Designing a minibinder for a GCN5-related N-acetyltransferase from Rhodoferax

Target sequence: MQALFQLTNISTPADYEIFKGLLLEYAARDLDDPKNSTIWKDIEQLPGRYAAPVGAVVLATVGGELAGCGAYTATAHSGIAEIKRVYVRDGFRRQGLARALTQALISRARQAGYATAAICTWSHNTQALALYQQLGFTPISSFREPSKAHLVFLGLPLGQSGPDTNTLLA

Starting binder: MPMSGKFEKLFEEALKEVEKFIEKIGPNTEEFLEFILRQNKEQRLFFAVALKVSANEAKREGEEELAKALEEILERLRKSS

Predicted starting complex, target first:
């Protein structure tokens, strides 16, 4: 039996207010260092770097109830989209939503013409790292200035065929 | 980029109350949680941020019992919200 959830690409001001609320919740619950996070600048500038065509935001609902979100935006490196702000509310965890949100963002970034999807996360986020490895992400060189020594940078080639993928492999 | 403007004000206000709790000048644990729960949703969010910041600082300073107490309040706040 597949979980009954819906993923929605958003574009309206009302939807960005919903995303803002989830980002505030994420900052209070899941961020390791909320005081120094760039999330506050993201919130102030919404839709900002998450607006189409260079960015995207996906919301998840379960039975009509808001369950989570995820986003991507362009990086300073041509052809690389960074997936970030993936958040699942406590009551909806362990139902595959983080995987589904990430897969939707990968599909959206591929459709938008990006060559690589990239993720930055903390080395101690072992569950997230395991998920990204299962999705085919592998280590790459930093695509932005590291804020802390314990950050891990991962990449996934989009639209590549065969083993000769061009990547920022570490 | 650190917080600025409205967010910084909400954070600093919450942090002052967390500091009073830490210094045992104000309410006990149950009174403090009750006080936080009477605040509006936005204020409660910044209490959660302030509690997390303070717990992290306590861990960095080796104050394990304080860190556990702050984390317990934070967890109870999350369940009540």
């Amino acid at each position: 039996m597949q979980a009954l959830f819906q993923l929605t690409n958003i574009s309206t001001p009302a939807d960005y207010e919903i995303f803002k609320g989830l980002l505030l919740e994420y900052a209070a619950r899941d961020l390791d260092d909320p005081k120094n996070s760039t999330i506050w600048k993201d919130i102030e500038q919404l839709p900002g770097r998450y607006a189409a065509p260079v960015g995207a935001v996906v919301l998840a609902t379960v039975g009509g109830e808001l369950a989570g979100c995820g986003a991507y935006t362009a990086t300073a490196h041509s052809g690389i989209a960074e997936i970030k702000r993936v958040y699942v509310r406590d009551g909806f965890r362990r139902q595959g939503l983080a995987r589904a949100l990430t897969q939707a963002l990968i599909s959206r970034a591929r459709q938008a013409g990006y060559a690589t999807a990239a993720i930055c996360t903390w080395s101690h986020n072992t569950q997230a790292l395991a998920l990204y490895q299962q999705l085919g992400f592998t280590p790459i060189s930093s695509f932005r200035e590291p804020s802390k020594a314990h950050l891990v940078f991962l990449g996934l080639p989009l639209g590549q065929s065969g083993p000769d993928t061009n990547t920022l492999l570490a | 980029m650190p917080m600025s403007g409205k967010f910084e004000k909400l954070f600093e206000e919450a942090l002052k109350e967390v500091e009073k709790f830490i210094e045992k000048i104000g309410p006990n644990t149950e009174e403090f949680l009750e006080f936080i729960l009477r605040q509006n949703k936005e204020q409660r969010l910044f209490f959660a941020v302030a509690l997390k910041v303070s717990a992290n600082e306590a861990k960095r300073e080796g104050e394990e019992e304080l860190a556990k107490a702050l984390e317990e309040i934070l967890e109870r706040l999350r369940k009540s919200s």

Every structure and outcome here comes from computer prediction, and binding was never measured.

Step 1. What happens with glutamate in place of the binder's Met1, asparagine in place of Ala48 and phenylalanine in place of Lys52? Lys52 rests against target Asp32 and Pro34, while Met1 grazes target Asn36, Ser37, Thr38, Trp40 and Lys41, and Ala48 grazes Ala28. Result: The modelled interface deteriorates sharply, and no reliable pose emerges. Losing a positive charge near Asp32 may matter, but the swaps cannot be separated. The starting binder remains the incumbent, the best design so far.

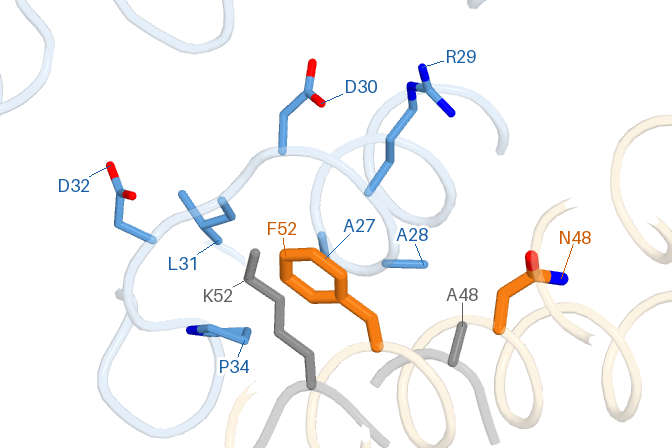
Lys52 to phenylalanine and Ala48 to asparagine near target Ala28, Asp32 and Pro34, with old side chains gray, new ones orange and target residues blue. Each close-up shows one of several predicted models, with close polar atoms joined by dashes; the text goes by what most predictions agree on, which may be fewer bonds.

Step 2. How does the binder fare with asparagine in place of Phe7 and lysine in place of Arg60? Phe7 packs against target Leu24, Trp40, Ile43 and Glu44; Arg60 has no lasting contact. Result: It outperforms the incumbent in silico, and both swaps are kept. The pose shifts, and Asn7 hydrogen-bonds to target Lys20 and Glu44, while Lys60 makes no steady contact. Binder Glu42 gains a salt bridge to Lys20, though Phe46 and Val49 give up some packing. An amide can both donate and accept hydrogen bonds, which plausibly suits these oppositely charged neighbors, although Asn7 is not tested alone.

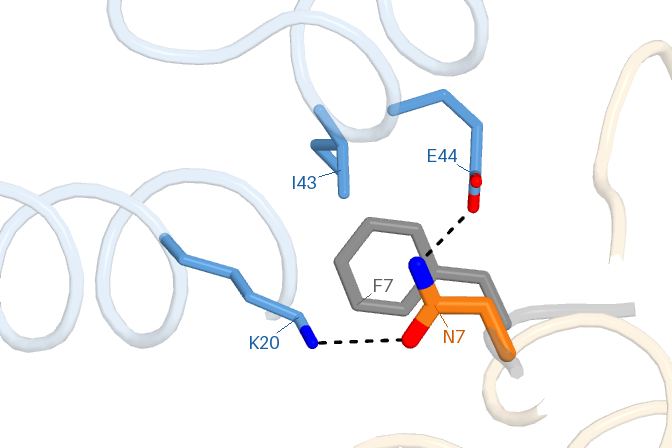
Phe7 to asparagine beside target Lys20, Ile43 and Glu44, with the old binder overlaid on the new pose.

Step 3. What does isoleucine do in place of Leu45, which lies against target Gly21, Leu24 and Glu25? Result: The design underperforms in silico and is set aside. Ile45 retains only Leu24, and binder Asn7 loses its hydrogen bonds to Lys20 and Glu44, even as Phe46 and Val49 recover earlier packing. Branching closer to the backbone may fit this target helix less well.

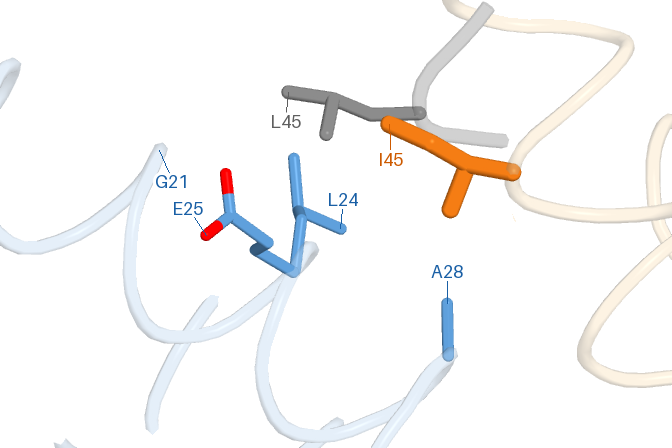
Leu45 to isoleucine facing target Gly21, Leu24, Glu25 and Ala28.

Step 4. What follows from tyrosine in place of Phe46, whose ring sits on target Leu24? Result: The modelled interface deteriorates, so Phe46 stays. Tyrosine touches the same leucine, and the contacts offer no explanation.

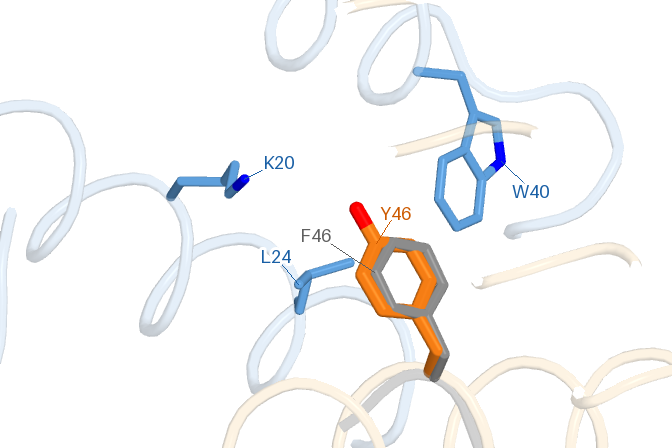
Phe46 to tyrosine near target Lys20, Leu24 and Trp40.

Step 5. What about leucine in place of both Phe46 and Ala48, with isoleucine in place of Val53? Phe46 contacts target Leu24, Ala48 brushes Ala28, and Val53 leans on Lys35. Result: This combination underperforms the incumbent in silico and is dropped. Its placement on the target is uncertain. Removing a ring while enlarging nearby side chains may spoil the fit of the binder's third helix.

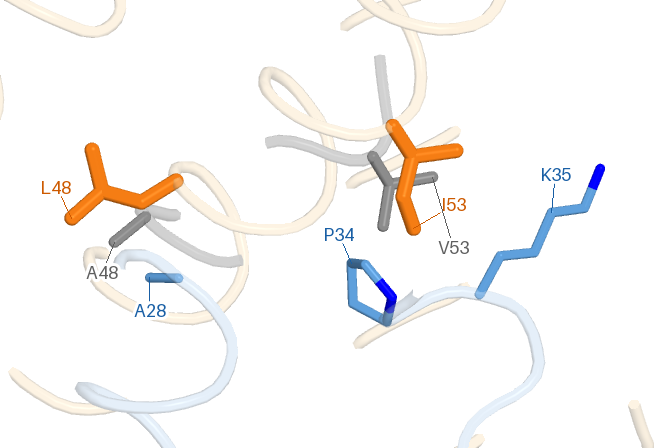
Val53 to isoleucine and Ala48 to leucine near target Ala28, Pro34 and Lys35.

Step 6. How does the model treat methionine in place of Gln39, leucine in place of Val49 and tyrosine in place of Glu57? Gln39 has no steady partner, Val49 packs against target Leu24 and Trp40, and Glu57 forms a salt bridge with Lys35. Result: The modelled interface deteriorates badly, leaving the incumbent in place. With no dependable pose, crowding at position 49 and the missing charge at 57 are only possible causes.

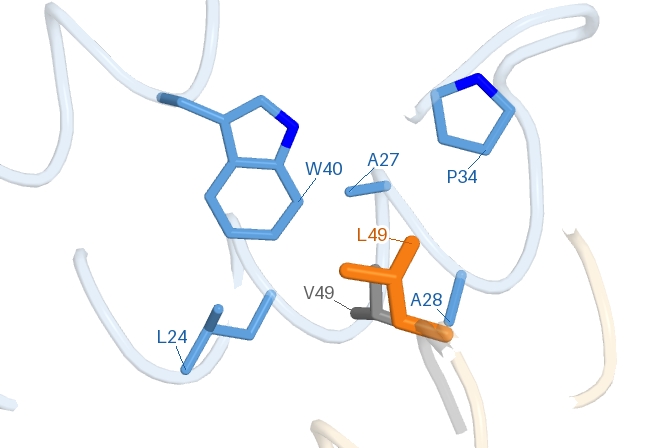
Val49 to leucine among target Leu24, Ala27, Ala28, Pro34 and Trp40.

Step 7. What comes of tryptophan in place of Asn7, glutamine in place of Glu42 and valine in place of Ala48? Asn7 hydrogen-bonds to target Lys20 and Glu44, Glu42 pairs with Lys20, and Ala48 just reaches Ala28. Result: The variant heavily underperforms in silico and is discarded. The model cannot place it with confidence, perhaps because the swaps disturb both of these partners of Lys20.

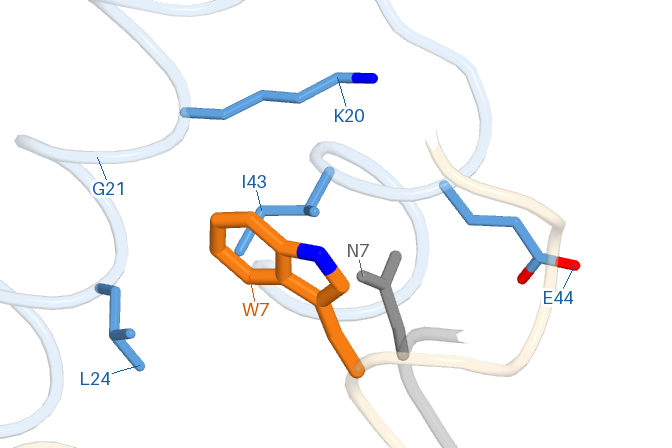
Asn7 to tryptophan near target Lys20, Leu24, Ile43 and Glu44.

Step 8. What is the effect of proline in place of Thr29 and glutamate in place of Lys68, neither of which steadily touches the target? Result: The modelled interface deteriorates, and the incumbent stands. The new residues make no steady contact either, so any effect is presumably indirect, through the binder's fold or charge.

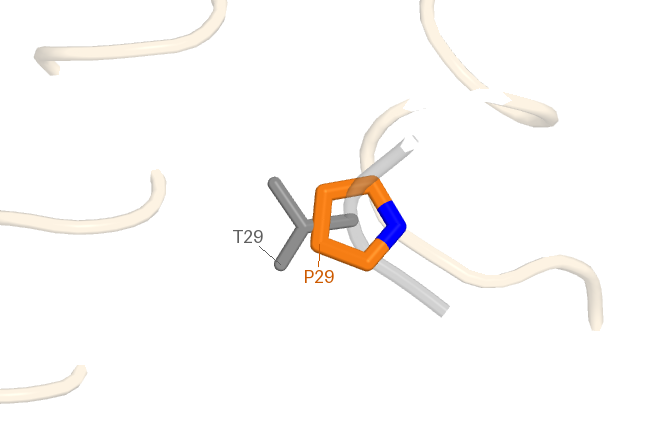
Thr29 to proline, with no target residue close enough to draw.

Step 9. What happens with histidine in place of Ser4 and tyrosine in place of Glu57? Ser4 hydrogen-bonds to target Glu44, and Glu57 pairs with Lys35. Result: In silico, the design underperforms by a wide margin and is not kept. No trustworthy pose is found. Both swaps remove polar anchors, and either could be responsible.

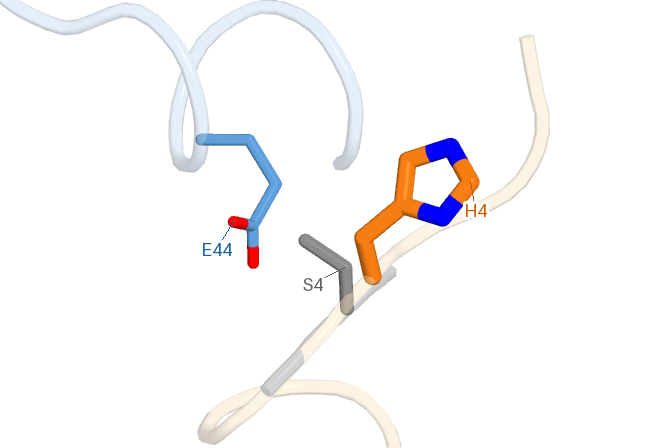
Ser4 to histidine beside target Glu44.

Step 10. How does valine alone fare in place of Ser4, the hydrogen-bond partner of target Glu44? Result: The modelled interface deteriorates, so serine stays. Val4 scarcely reaches Glu44, and binder Met1 slips off target Lys35. Valine has no hydroxyl to offer the carboxylate, which probably explains the decline.

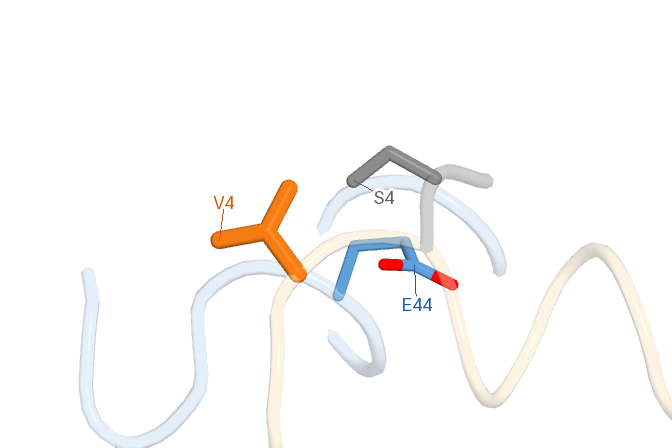
Ser4 to valine beside target Glu44, with the old binder overlaid on the new pose.

Step 11. What do arginine in place of Glu19 and leucine in place of Phe21 bring, given that neither old residue has a steady target contact? Result: The modelled interface improves, and this becomes the incumbent. Leu21 stays clear of the target, while Arg19 sits near the like-charged target Lys35, hardly an advantage in itself. Elsewhere, binder Asn7 gains packing on Ile43, and Phe11 and Phe46 settle on Trp40 as Met1 and Met3 leave it. The benefit may come from this rearrangement, though neither swap can claim it alone.

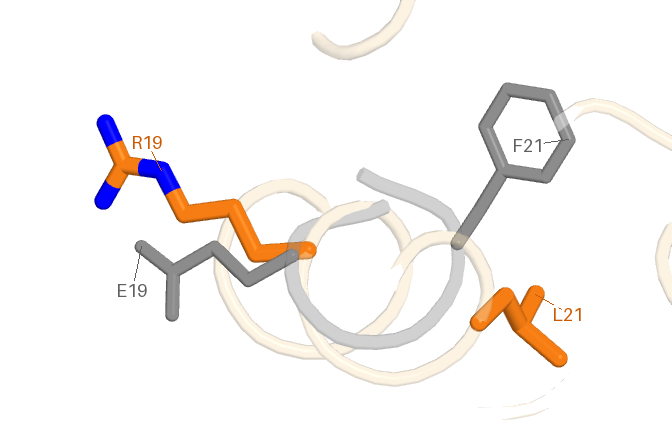
Glu19 to arginine and Phe21 to leucine, with no target residue near enough to show.

Step 12. What does tyrosine do in place of Phe46 now that the ring touches both target Leu24 and Trp40? Result: It outperforms the incumbent in silico and is carried forward. Tyr46 keeps both contacts, and binder Glu42 no longer sits near the like-charged target Glu17. The same swap underperformed in step 4, so its value seems to depend on the surroundings, perhaps on the ring reaching Trp40.

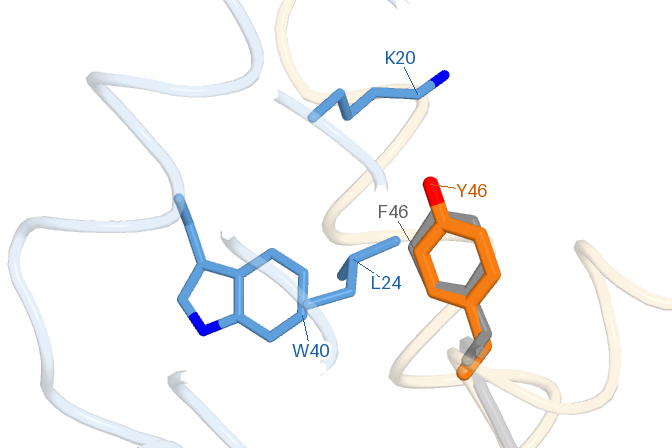
Phe46 to tyrosine alongside target Lys20, Leu24 and Trp40.

Step 13. What about aspartate in place of Asn7, glutamate in place of Asn28 and arginine in place of Tyr46? Asn7 hydrogen-bonds to target Lys20 and Glu44 and packs against Ile43 and Glu44, Asn28 has no steady partner, and Tyr46 covers Leu24 and Trp40. Result: The modelled interface deteriorates severely, and none of the swaps is kept. Asp7 forms a salt bridge with Lys20 but lies close to the negative Glu44, and Glu28 makes no steady contact. Arg46 gives up the ring's packing and approaches the positive Lys20. Repulsion and lost hydrophobic contact probably both contribute.

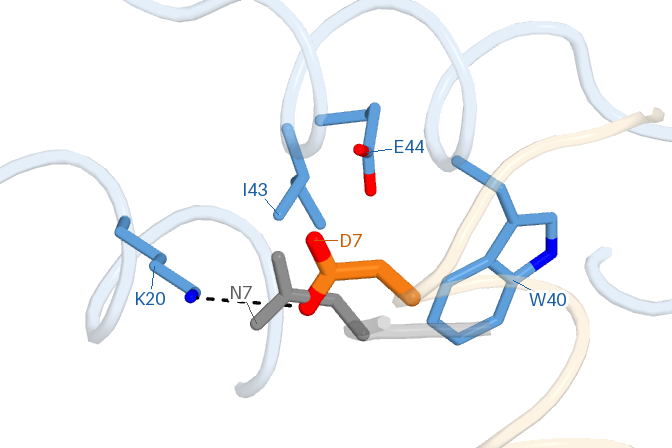
Asn7 to aspartate among target Lys20, Trp40, Ile43 and Glu44.

Step 14. What follows from serine in place of Glu57, the salt-bridge partner of target Lys35? Result: The design underperforms in silico, and glutamate is retained. Ser57 has no lasting target contact. The lost charge pair seems to outweigh any relief from binder Arg19 no longer lying near Lys35.

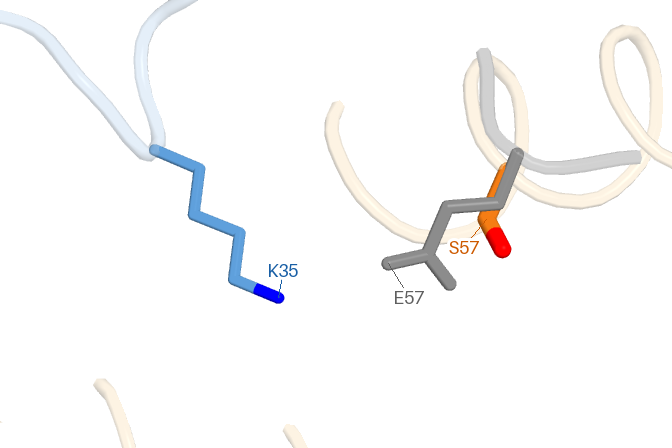
Glu57 to serine near target Lys35.

Step 15. How does the binder respond to isoleucine in place of Val18, alanine in place of Ser54 and threonine in place of Ile73? None of the old residues steadily touches the target. Result: The modelled interface improves, and all three swaps join the incumbent. The new residues also lack steady contacts, but binder Leu74 now reaches target Ala28, while Leu45 leaves Gly21. An adjustment in how the binder's helices pack is a possible cause.

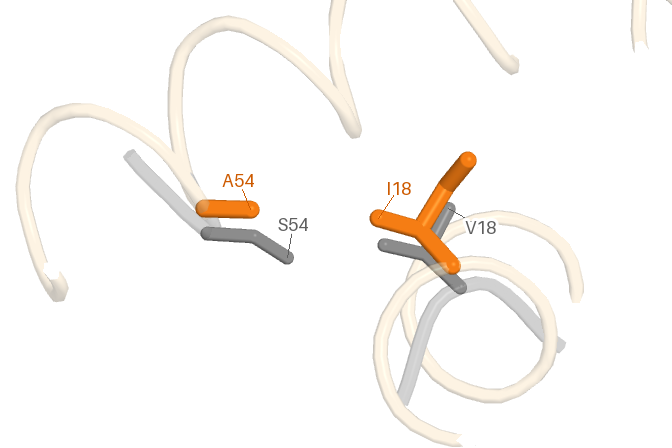
Val18 to isoleucine and Ser54 to alanine, with no target residue within drawing range.

Step 16. What happens with glutamate in place of Asn7 and tyrosine in place of Leu74? Asn7 links target Lys20 and Glu44 and touches Ile43; Leu74 rests on Ala28. Result: The pair greatly underperforms in silico and is dropped. Glu7 forms a salt bridge with Lys20 but brings its charge next to Glu44, while Tyr74 still touches Ala28. Binder Glu8 loses its backbone hydrogen bond to Glu44, and Lys52 and Val53 come off target Pro34 and Lys35. Repulsion and added bulk may together unseat the binder.

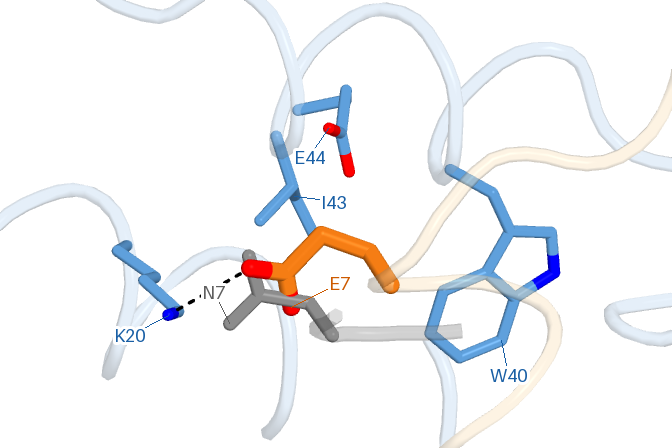
Asn7 to glutamate near target Lys20, Trp40, Ile43 and Glu44.

Step 17. What comes of lysine in place of Arg19, glutamate in place of Lys52 and tyrosine in place of Leu74? Arg19 lies near target Lys35, Lys52 packs against Ala28 and Pro34, and Leu74 meets Ala28. Result: The modelled interface deteriorates drastically, so the incumbent holds. No convincing pose remains. A negative charge near target Asp32 or a larger side chain against Ala28 could be at fault.

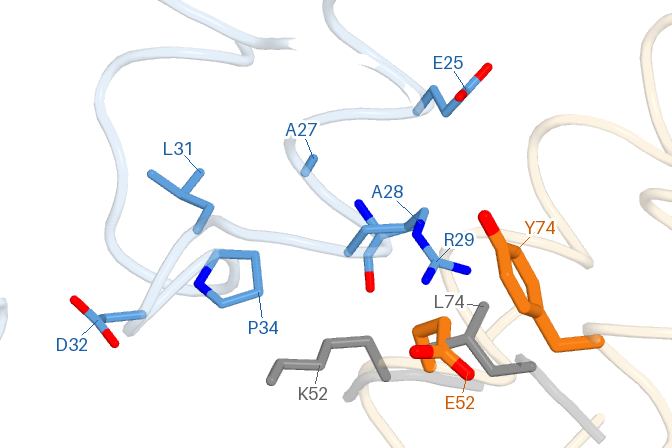
Lys52 to glutamate and Leu74 to tyrosine near target Ala28, Arg29, Asp32 and Pro34.

Step 18. What does glutamate do by itself in place of Asn7, which bonds to target Lys20 and Glu44 and packs against Ile43? Result: It underperforms in silico, and asparagine stays. Glu7 again pairs with Lys20 at the price of a like charge beside Glu44. Binder Glu8 loses its backbone bond to Glu44, and Arg78 loses packing on target Asp90. Repulsion probably outweighs the salt bridge, and the steeper decline in step 16 suggests that Tyr74 added a cost there.

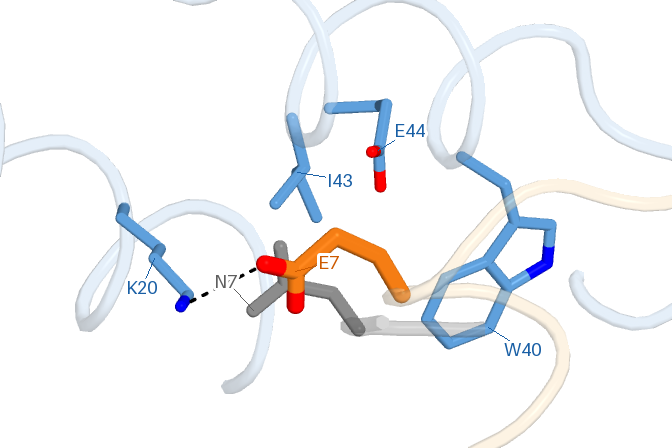
Asn7 to glutamate as a lone swap, beside target Lys20, Trp40, Ile43 and Glu44.

The best design is the incumbent from step 15, which far outperforms the starting binder in silico and has a confidently predicted interface. It carries the new residues Asn7, Ile18, Arg19, Leu21, Tyr46, Ala54, Lys60 and Thr73.

Final binder: MPMSGKNEKLFEEALKEIRKLIEKIGPNTEEFLEFILRQNKEQRLYFAVALKVAANEAKKEGEEELAKALEETLERLRKSS

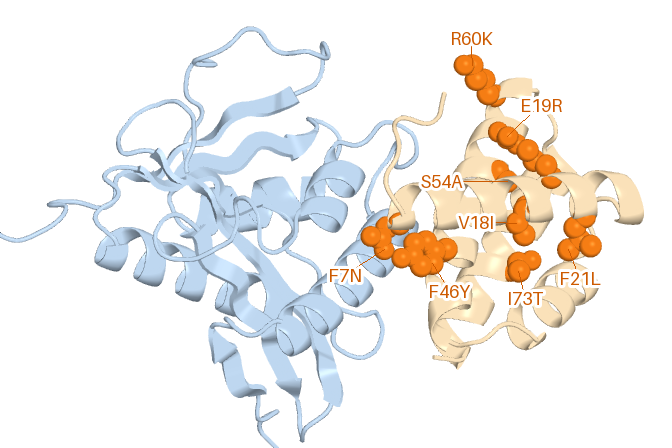
The final complex, with the target pale blue, the binder pale orange and side chains that differ from the start as orange spheres.

For this target, the predictions favor hydrophobic packing flanked by well-matched polar groups. Target Leu24 takes leucine at binder position 45, an aromatic ring at 46 (tyrosine in the final setting) and valine at 49, which also reaches Ala27, Pro34 and Trp40. Binder Phe11 covers target Trp40 and Lys35, Val53 meets Lys35, and Lys52 and Leu74 lie against Ala28, though none of these is varied alone.

Among the polar contacts, the predictions favor a neutral amide at binder position 7, between target Lys20 and Glu44, with the backbone of binder residues 6 to 8 also bonding to Glu44. Serine at 4 and glutamate at 57 are preferred to the replacements tried, although their bonds to Glu44 and Lys35 are seen in earlier models and not in the final one. There, binder Asn56 bonds to the backbone of target Asp32, and Arg78 pairs with Asp90.

The predictions argue against an acid at position 7, isoleucine at 45, valine at 4 and serine at 57. More tentatively, since these swaps come in groups, they discourage arginine at 46, tyrosine at 74, extra bulk at 48 or 49 and loss of the lysine at 52.